A binder for this site on the Halobacterial output domain-containing protein must cover a largely acidic surface, broken by arginines, small nonpolar patches and exposed loop backbone. The starting design is a 69-residue minibinder that meets it with two helices.

Target: MTTESATRTYTTRAEAIQREIIDPIEASGEVTDARTAYNVEAIADEVLGDYAQGYACLVDADSFWWVVERHARPAEVRGGDR

Starting binder: QTLLDILIAEIKEIIRRIFRRLRRRIRRNAGNAGSADVRRELRRLRRIAWRLYRELADQVRRAAERLQQ

Backbone model:
């Protein structure tokens, strides 16, 4: 689909995570390290396409932040005991 | 590529600075009006920051592509 090519698609999942998940989260300014604050792999599973379609962000702003909040690790995420 | 990476990092920092100022203003104006109101306004700002980031990043990508032609 040309939509994947026209909507900033990526050939690797890792690059898509950085550009479509990590960078926007960090640009918002609420966290400095998205991987520390969120389970970015889980976010990627919900918001990115797959390799066959070209990885791309498939959701709008509301859905993006809804998914991000569902996978947030609160302030004690790295200090939380398991 | 390297040029795109540099420009994206600059966009991230510009947006971070702008929205840090806006968040401080929201918190200052709310005083102690209620954490739910503050959270709602901060969620609104996140949507705006997300859309702004994607728009600017797309424009930078297109500009970088034209410079390589």
């Amino acid at each position: 689909m040309t939509t994947e090519s026209a909507t900033r698609t990526y050939t690797t999942r890792a690059e898509a995570i950085q550009r479509e998940i990590i960078d926007p989260i960090e640009a918002s300014g609420e966290v400095t390290d998205a991987r520390t604050a969120y389970n970015v792999e889980a976010i990627a599973d919900e918001v990115l396409g797959d390799y066959a379609q070209g990885y791309a962000c498939l959701v709008d702003a509301d859905s993006f932040w809804w998914v991000v909040e569902r996978h947030a690790r609160p302030a004690e995420v790295r200090g939380g005991d398991r | 590529q390297t040029l795109l990476d540099i420009l994206i990092a600059e966009i991230k920092e510009i947006i971070r600075r702008i929205f840090r100022r806006l968040r401080r203003r929201i918190r200052r104006n709310a005083g102690n009006a209620g954490s739910a109101d503050v959270r709602r306004e901060l969620r609104r700002l996140r949507r705006i920051a997300w859309r702004l980031y994607r728009e600017l990043a797309d424009q930078v990508r297109r500009a970088a592509e034209r410079l390589q032609q």

All structures and effects on binding are computed, not measured, and reflect how a structure prediction model judges the interface. Residues belong to the binder unless identified as the target's, and the baseline is the best design so far.

## Design 1: position 15

Ile15, in helix 1, rests against target Ala27. If aspartate is introduced in its place, the predicted verdict is a large impairment. No reliable pose emerges, perhaps because the carboxylate sits near target Asp23 and Glu26.

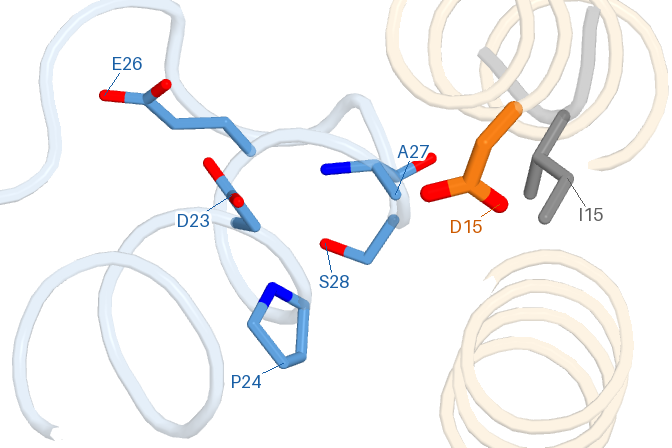
Aspartate (orange) in place of Ile15 (gray), overlaid on the baseline pose, with target Asp23, Glu26 and Ala27 (blue). Dashes in these pictures mark polar contacts in a single prediction; the discussion ignores those that don't recur across predictions.

## Design 2: positions 53 and 54

In helix 2, Tyr53 lies against target Asp23, Pro24 and Ala27, while Arg54 pairs with target Glu20 but sits near target Arg8. Tryptophan in place of Tyr53, with histidine in place of Arg54, strengthens predicted binding, and both are kept. Trp53 hydrogen-bonds to the backbone of target Arg19, and His54 to target Arg8. These bonds and reduced charge repulsion may help, though neither mutation is isolated.

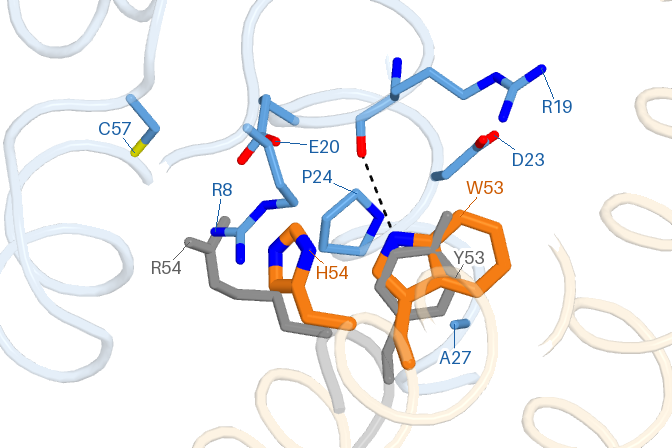
Tryptophan and histidine in place of Tyr53 and Arg54, with target Arg8, Arg19 and Pro24.

## Design 3: position 62

Arg62, in helix 2, has no lasting target contact. The variant with lysine in its place is about the same in modelled binding and is not adopted. Lysine finds no partner either, which probably explains the result.

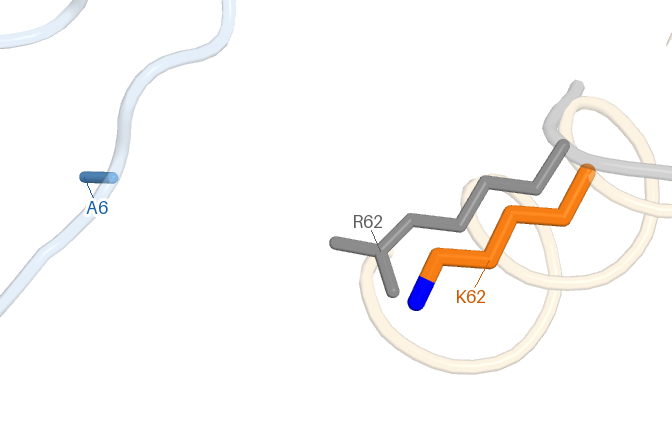
Lysine in place of Arg62, with target Ala6.

## Design 4: positions 46 and 54

Arg46, in helix 2, forms salt bridges with target Glu30 and Glu69 and contacts target Trp65; His54 touches target Arg8 and Glu20. With isoleucine in place of Arg46 and tryptophan in place of His54, predicted affinity is much lower. The binder shifts, bringing Ile46 onto target Pro24, Ala27 and Ser28, and Trp54 onto target Arg8 and Arg19. Asp5 and Arg47 lose their salt bridges, and new ones from Arg39 and Arg43 apparently cannot compensate.

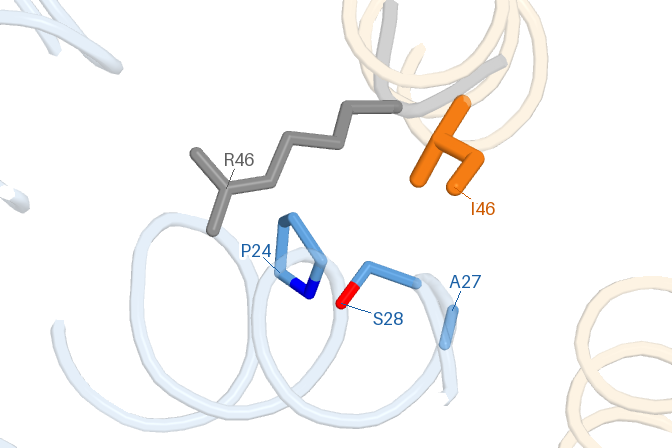
Isoleucine in place of Arg46, with the baseline overlaid on the new pose beside target Pro24, Ala27 and Ser28.

## Design 5: position 54

His54 hydrogen-bonds to target Arg8 and touches target Glu20. With aspartate in its place, the binder is expected to engage far less strongly than the baseline. Its placement becomes uncertain; repulsion from target Glu20 may outweigh attraction to the arginine.

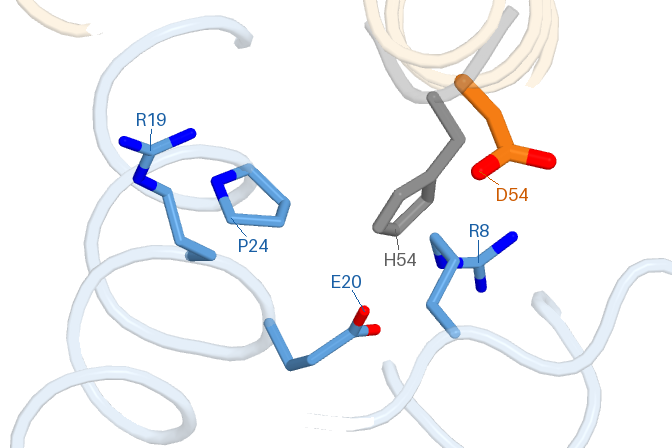
Aspartate in place of His54, overlaid on the baseline pose beside target Arg8 and Glu20.

## Design 6: position 16

Arg16, in helix 1, now touches only target Ala27. With tyrosine in its place, computed binding is improved, giving a new baseline. Tyr16 lies against target Gly29 and Thr32, suggesting that a ring suits this loop. Trp53 trades its hydrogen bond for contact with target Ala27.

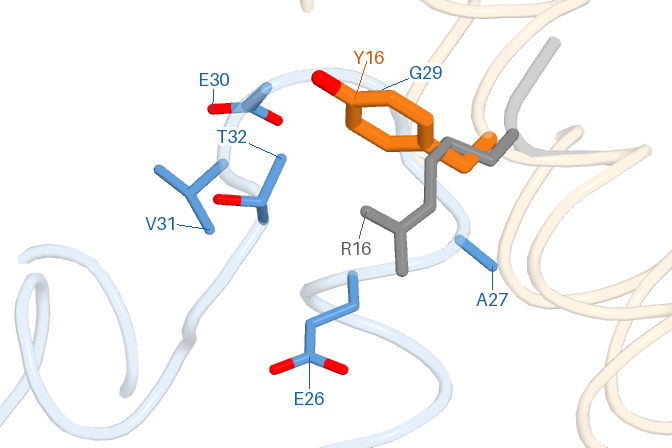
Tyrosine in place of Arg16, with target Ala27, Gly29 and Thr32.

## Design 7: positions 15 and 49

Ile15 touches target Ala27, and Ala49, in helix 2, touches target Ser28. If valine is put in place of Ile15 and glutamate in place of Ala49, the prediction is severe impairment. No dependable pose results. Glutamate may crowd an alanine-sized space, but valine could also contribute.

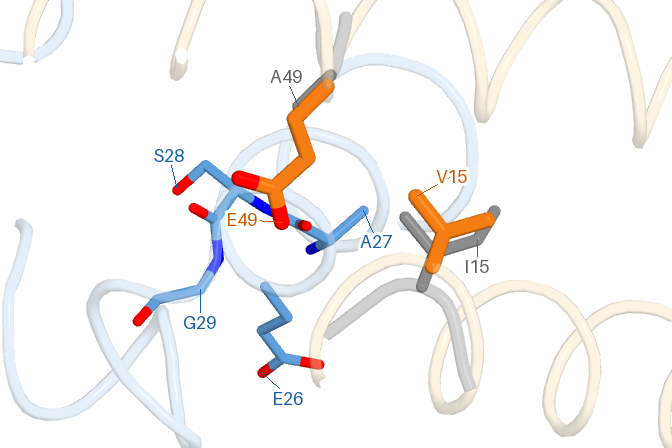
Valine and glutamate in place of Ile15 and Ala49, overlaid on the baseline pose beside target Ala27 and Ser28.

## Design 8: positions 19 and 58

Phe19, in helix 1, grazes target Ala27, Ser28 and Gly29; Asp58, in helix 2, contacts target Arg8. Tyrosine in place of Phe19, with glutamate in place of Asp58, greatly weakens predicted binding. The complex is left unresolved, and the contacts do not explain why such conservative mutations cost so much.

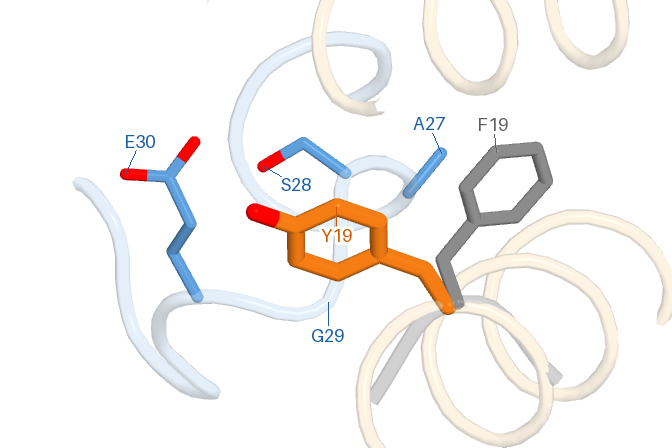
Tyrosine in place of Phe19, overlaid on the baseline pose beside target Ser28 and Gly29.

## Design 9: positions 23 and 46

Arg23, in helix 1, and Arg46 both pair with target Glu30, and Arg46 also with target Glu69. The variant with aspartate in place of Arg23 and isoleucine in place of Arg46 is predicted to be a far weaker binder. It cannot be placed reliably, plausibly because the salt bridges go and an acid faces an acidic patch.

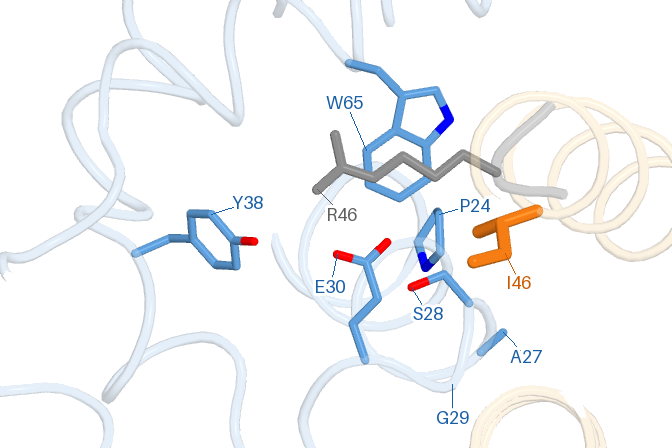
Isoleucine in place of Arg46, overlaid on the baseline pose beside target Glu30 and Trp65.

## Design 10: positions 15 and 16

Ile15 contacts target Ala27, and Tyr16 target Gly29 and Thr32. After arginine is put in place of Ile15 and histidine in place of Tyr16, predicted affinity is higher, and both carry forward. Arg15 only brushes target Ala27. His16 hydrogen-bonds to the backbone of target Glu26 and, through its own backbone, to that of target Ala27, while resting on target Gly29, Val31 and Thr32. Closer loop contact and added positive charge may both help.

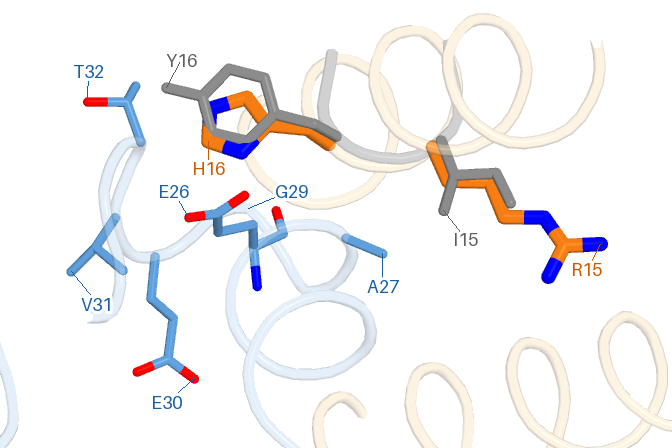
Arginine and histidine in place of Ile15 and Tyr16, with target residues Glu26, Ala27, Gly29 and Thr32.

## Design 11: positions 16 and 23

His16 holds the target loop, where Arg23 hydrogen-bonds to the backbone of target Gly29. With arginine in place of His16 and glycine in place of Arg23, the binder is modelled as engaging much less strongly. No clear pose remains. Earlier baselines accommodate Arg16, so glycine, which removes a side chain and can destabilize helices, may be the larger problem.

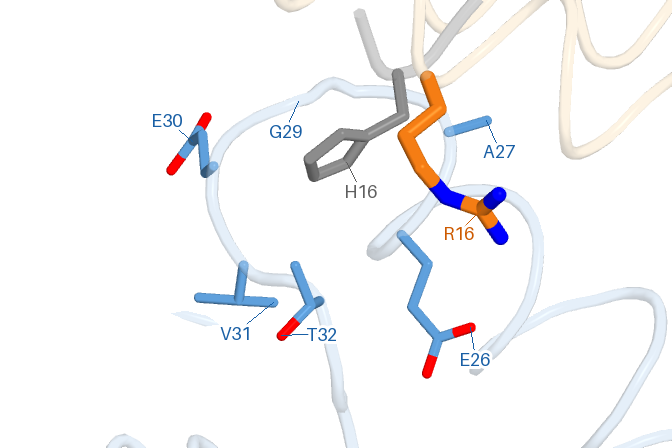
Arginine in place of His16, overlaid on the baseline pose beside target Glu26, Gly29 and Thr32.

## Design 12: positions 20 and 53

Arg20, in helix 1, touches target Gly29. Trp53 covers target Asp23, Pro24 and Ala27 and again bonds to the backbone of target Arg19. With aspartate in place of Arg20 and leucine in place of Trp53, computed binding is sharply impaired. The pose is uncertain, and either the added acid or the lost ring could be responsible.

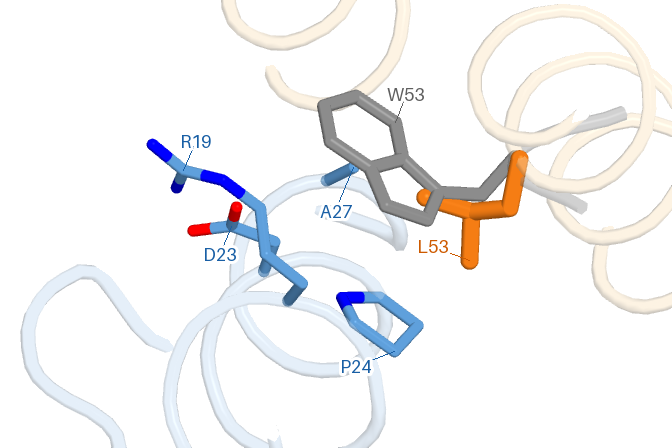
Leucine in place of Trp53, overlaid on the baseline pose beside target Arg19 and Pro24.

## Design 13: position 53

Trp53 spans the target helix from Arg19 to Ala27. If isoleucine alone is introduced in its place, the expected result is a large impairment. No convincing complex emerges, suggesting that a smaller, branched side chain cannot replace the broad aromatic face of tryptophan or tyrosine.

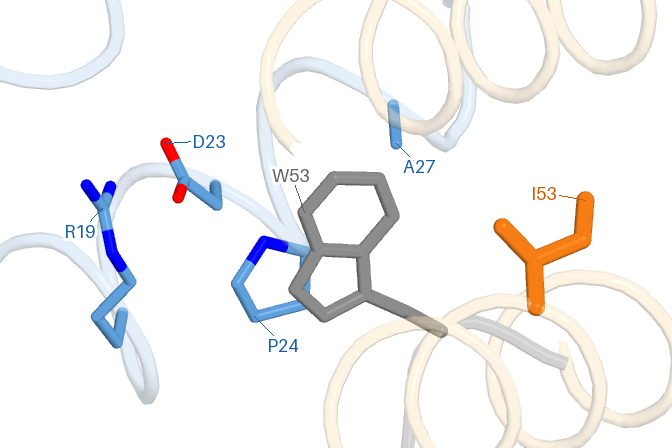
Isoleucine in place of Trp53, overlaid on the baseline pose beside target Asp23, Pro24 and Ala27.

## Design 14: position 57

Ala57, in helix 2, touches target Arg8. Valine in its place leaves predicted binding about as it is, so alanine stays. Val57 keeps that contact, and hydrogen bonds gained and lost elsewhere may offset one another.

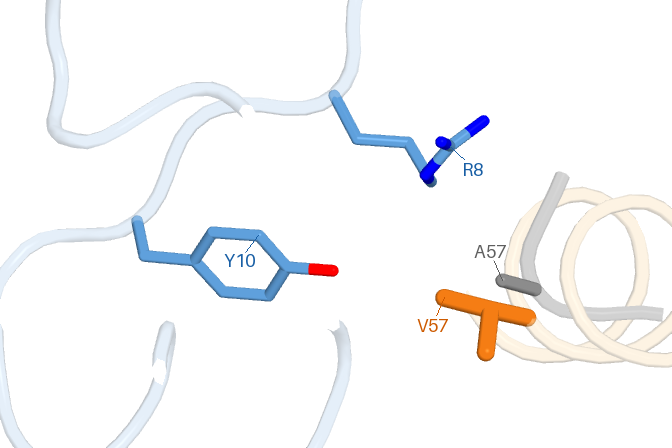
Valine in place of Ala57, with target Arg8 and Tyr10.

## Design 15: position 54

His54 rests against target Arg8 and hydrogen-bonds to it. The variant with tyrosine in its place is computed to be a much weaker binder than the baseline. It has no dependable pose, possibly because the longer ring cannot reproduce histidine's bonding geometry.

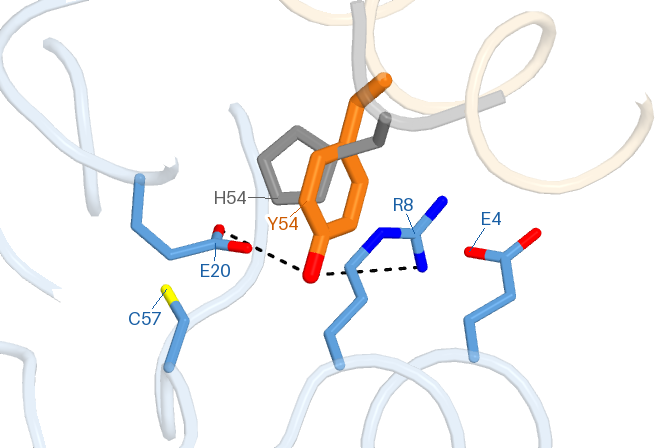
Tyrosine in place of His54, with target Arg8 and Glu20.

## Design 16: positions 57 and 61

Ala57 and Arg61, a turn apart in helix 2, both contact target Arg8. With serine in place of Ala57 and leucine in place of Arg61, expected affinity is far lower. Leu61 still touches that arginine, but Ser57 does not, and Asp58 loses its salt bridge to it. A looser hold on target Arg8 is the likely cause.

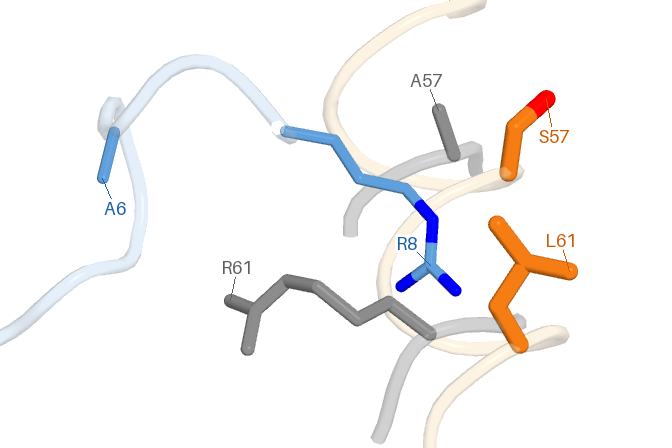
Serine and leucine in place of Ala57 and Arg61, with target Ala6 and Arg8.

## Design 17: positions 12 and 20

Lys12, in helix 1, forms salt bridges with target Asp23 and Glu26; Arg20 touches target Gly29. With glutamine in place of Lys12 and leucine in place of Arg20, the binder is predicted to engage far less strongly. Its position is poorly defined, plausibly because both mutations remove positive charge facing an acidic surface.

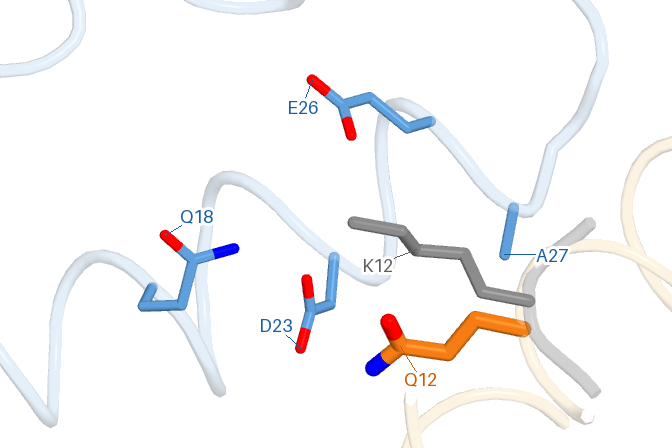
Glutamine in place of Lys12, overlaid on the baseline pose beside target Asp23 and Glu26.

## Preferences of the site

Design 10 is the best overall, with far better predicted binding than the start. It carries the mutations to Arg15, His16, Trp53 and His54.

Final binder: QTLLDILIAEIKEIRHRIFRRLRRRIRRNAGNAGSADVRRELRRLRRIAWRLWHELADQVRRAAERLQQ

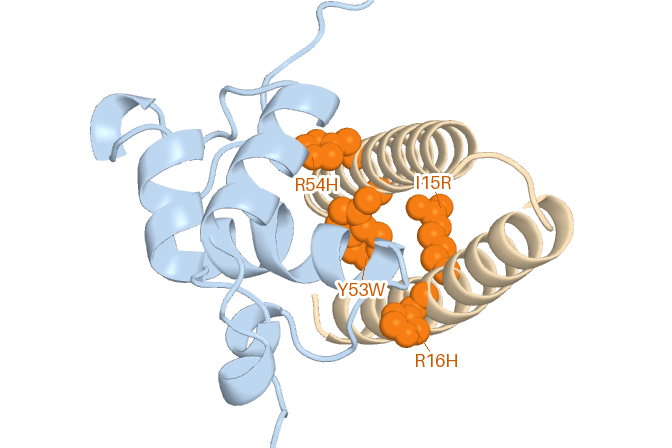
The final complex, with the target pale blue, the binder pale orange and the mutated side chains as orange spheres.

The predictions favor positive side chains facing the target's acids: Lys12 at target Asp23 and Glu26, Arg23 near target Glu30, Arg46 at target Glu30 and Glu69, and Arg47 at target Asp62. This preference rests on contacts and paired mutations. The interface acids Asp5 and Asp58 pair with target Arg19 and Arg8, respectively.

They also favor rings: histidine at 16 against the target loop, tryptophan at 53 over target Pro24, and histidine at 54 on target Arg8, supported by alanine or valine at 57. Trp50, never varied, covers target Phe64 and Trp65.

Single mutations argue against aspartate at 15 or 54, tyrosine at 54 and isoleucine at 53. Less directly, the predictions discourage removing the interface's positive charges, adding acids near the target loop, or disturbing the contacts around target Arg8.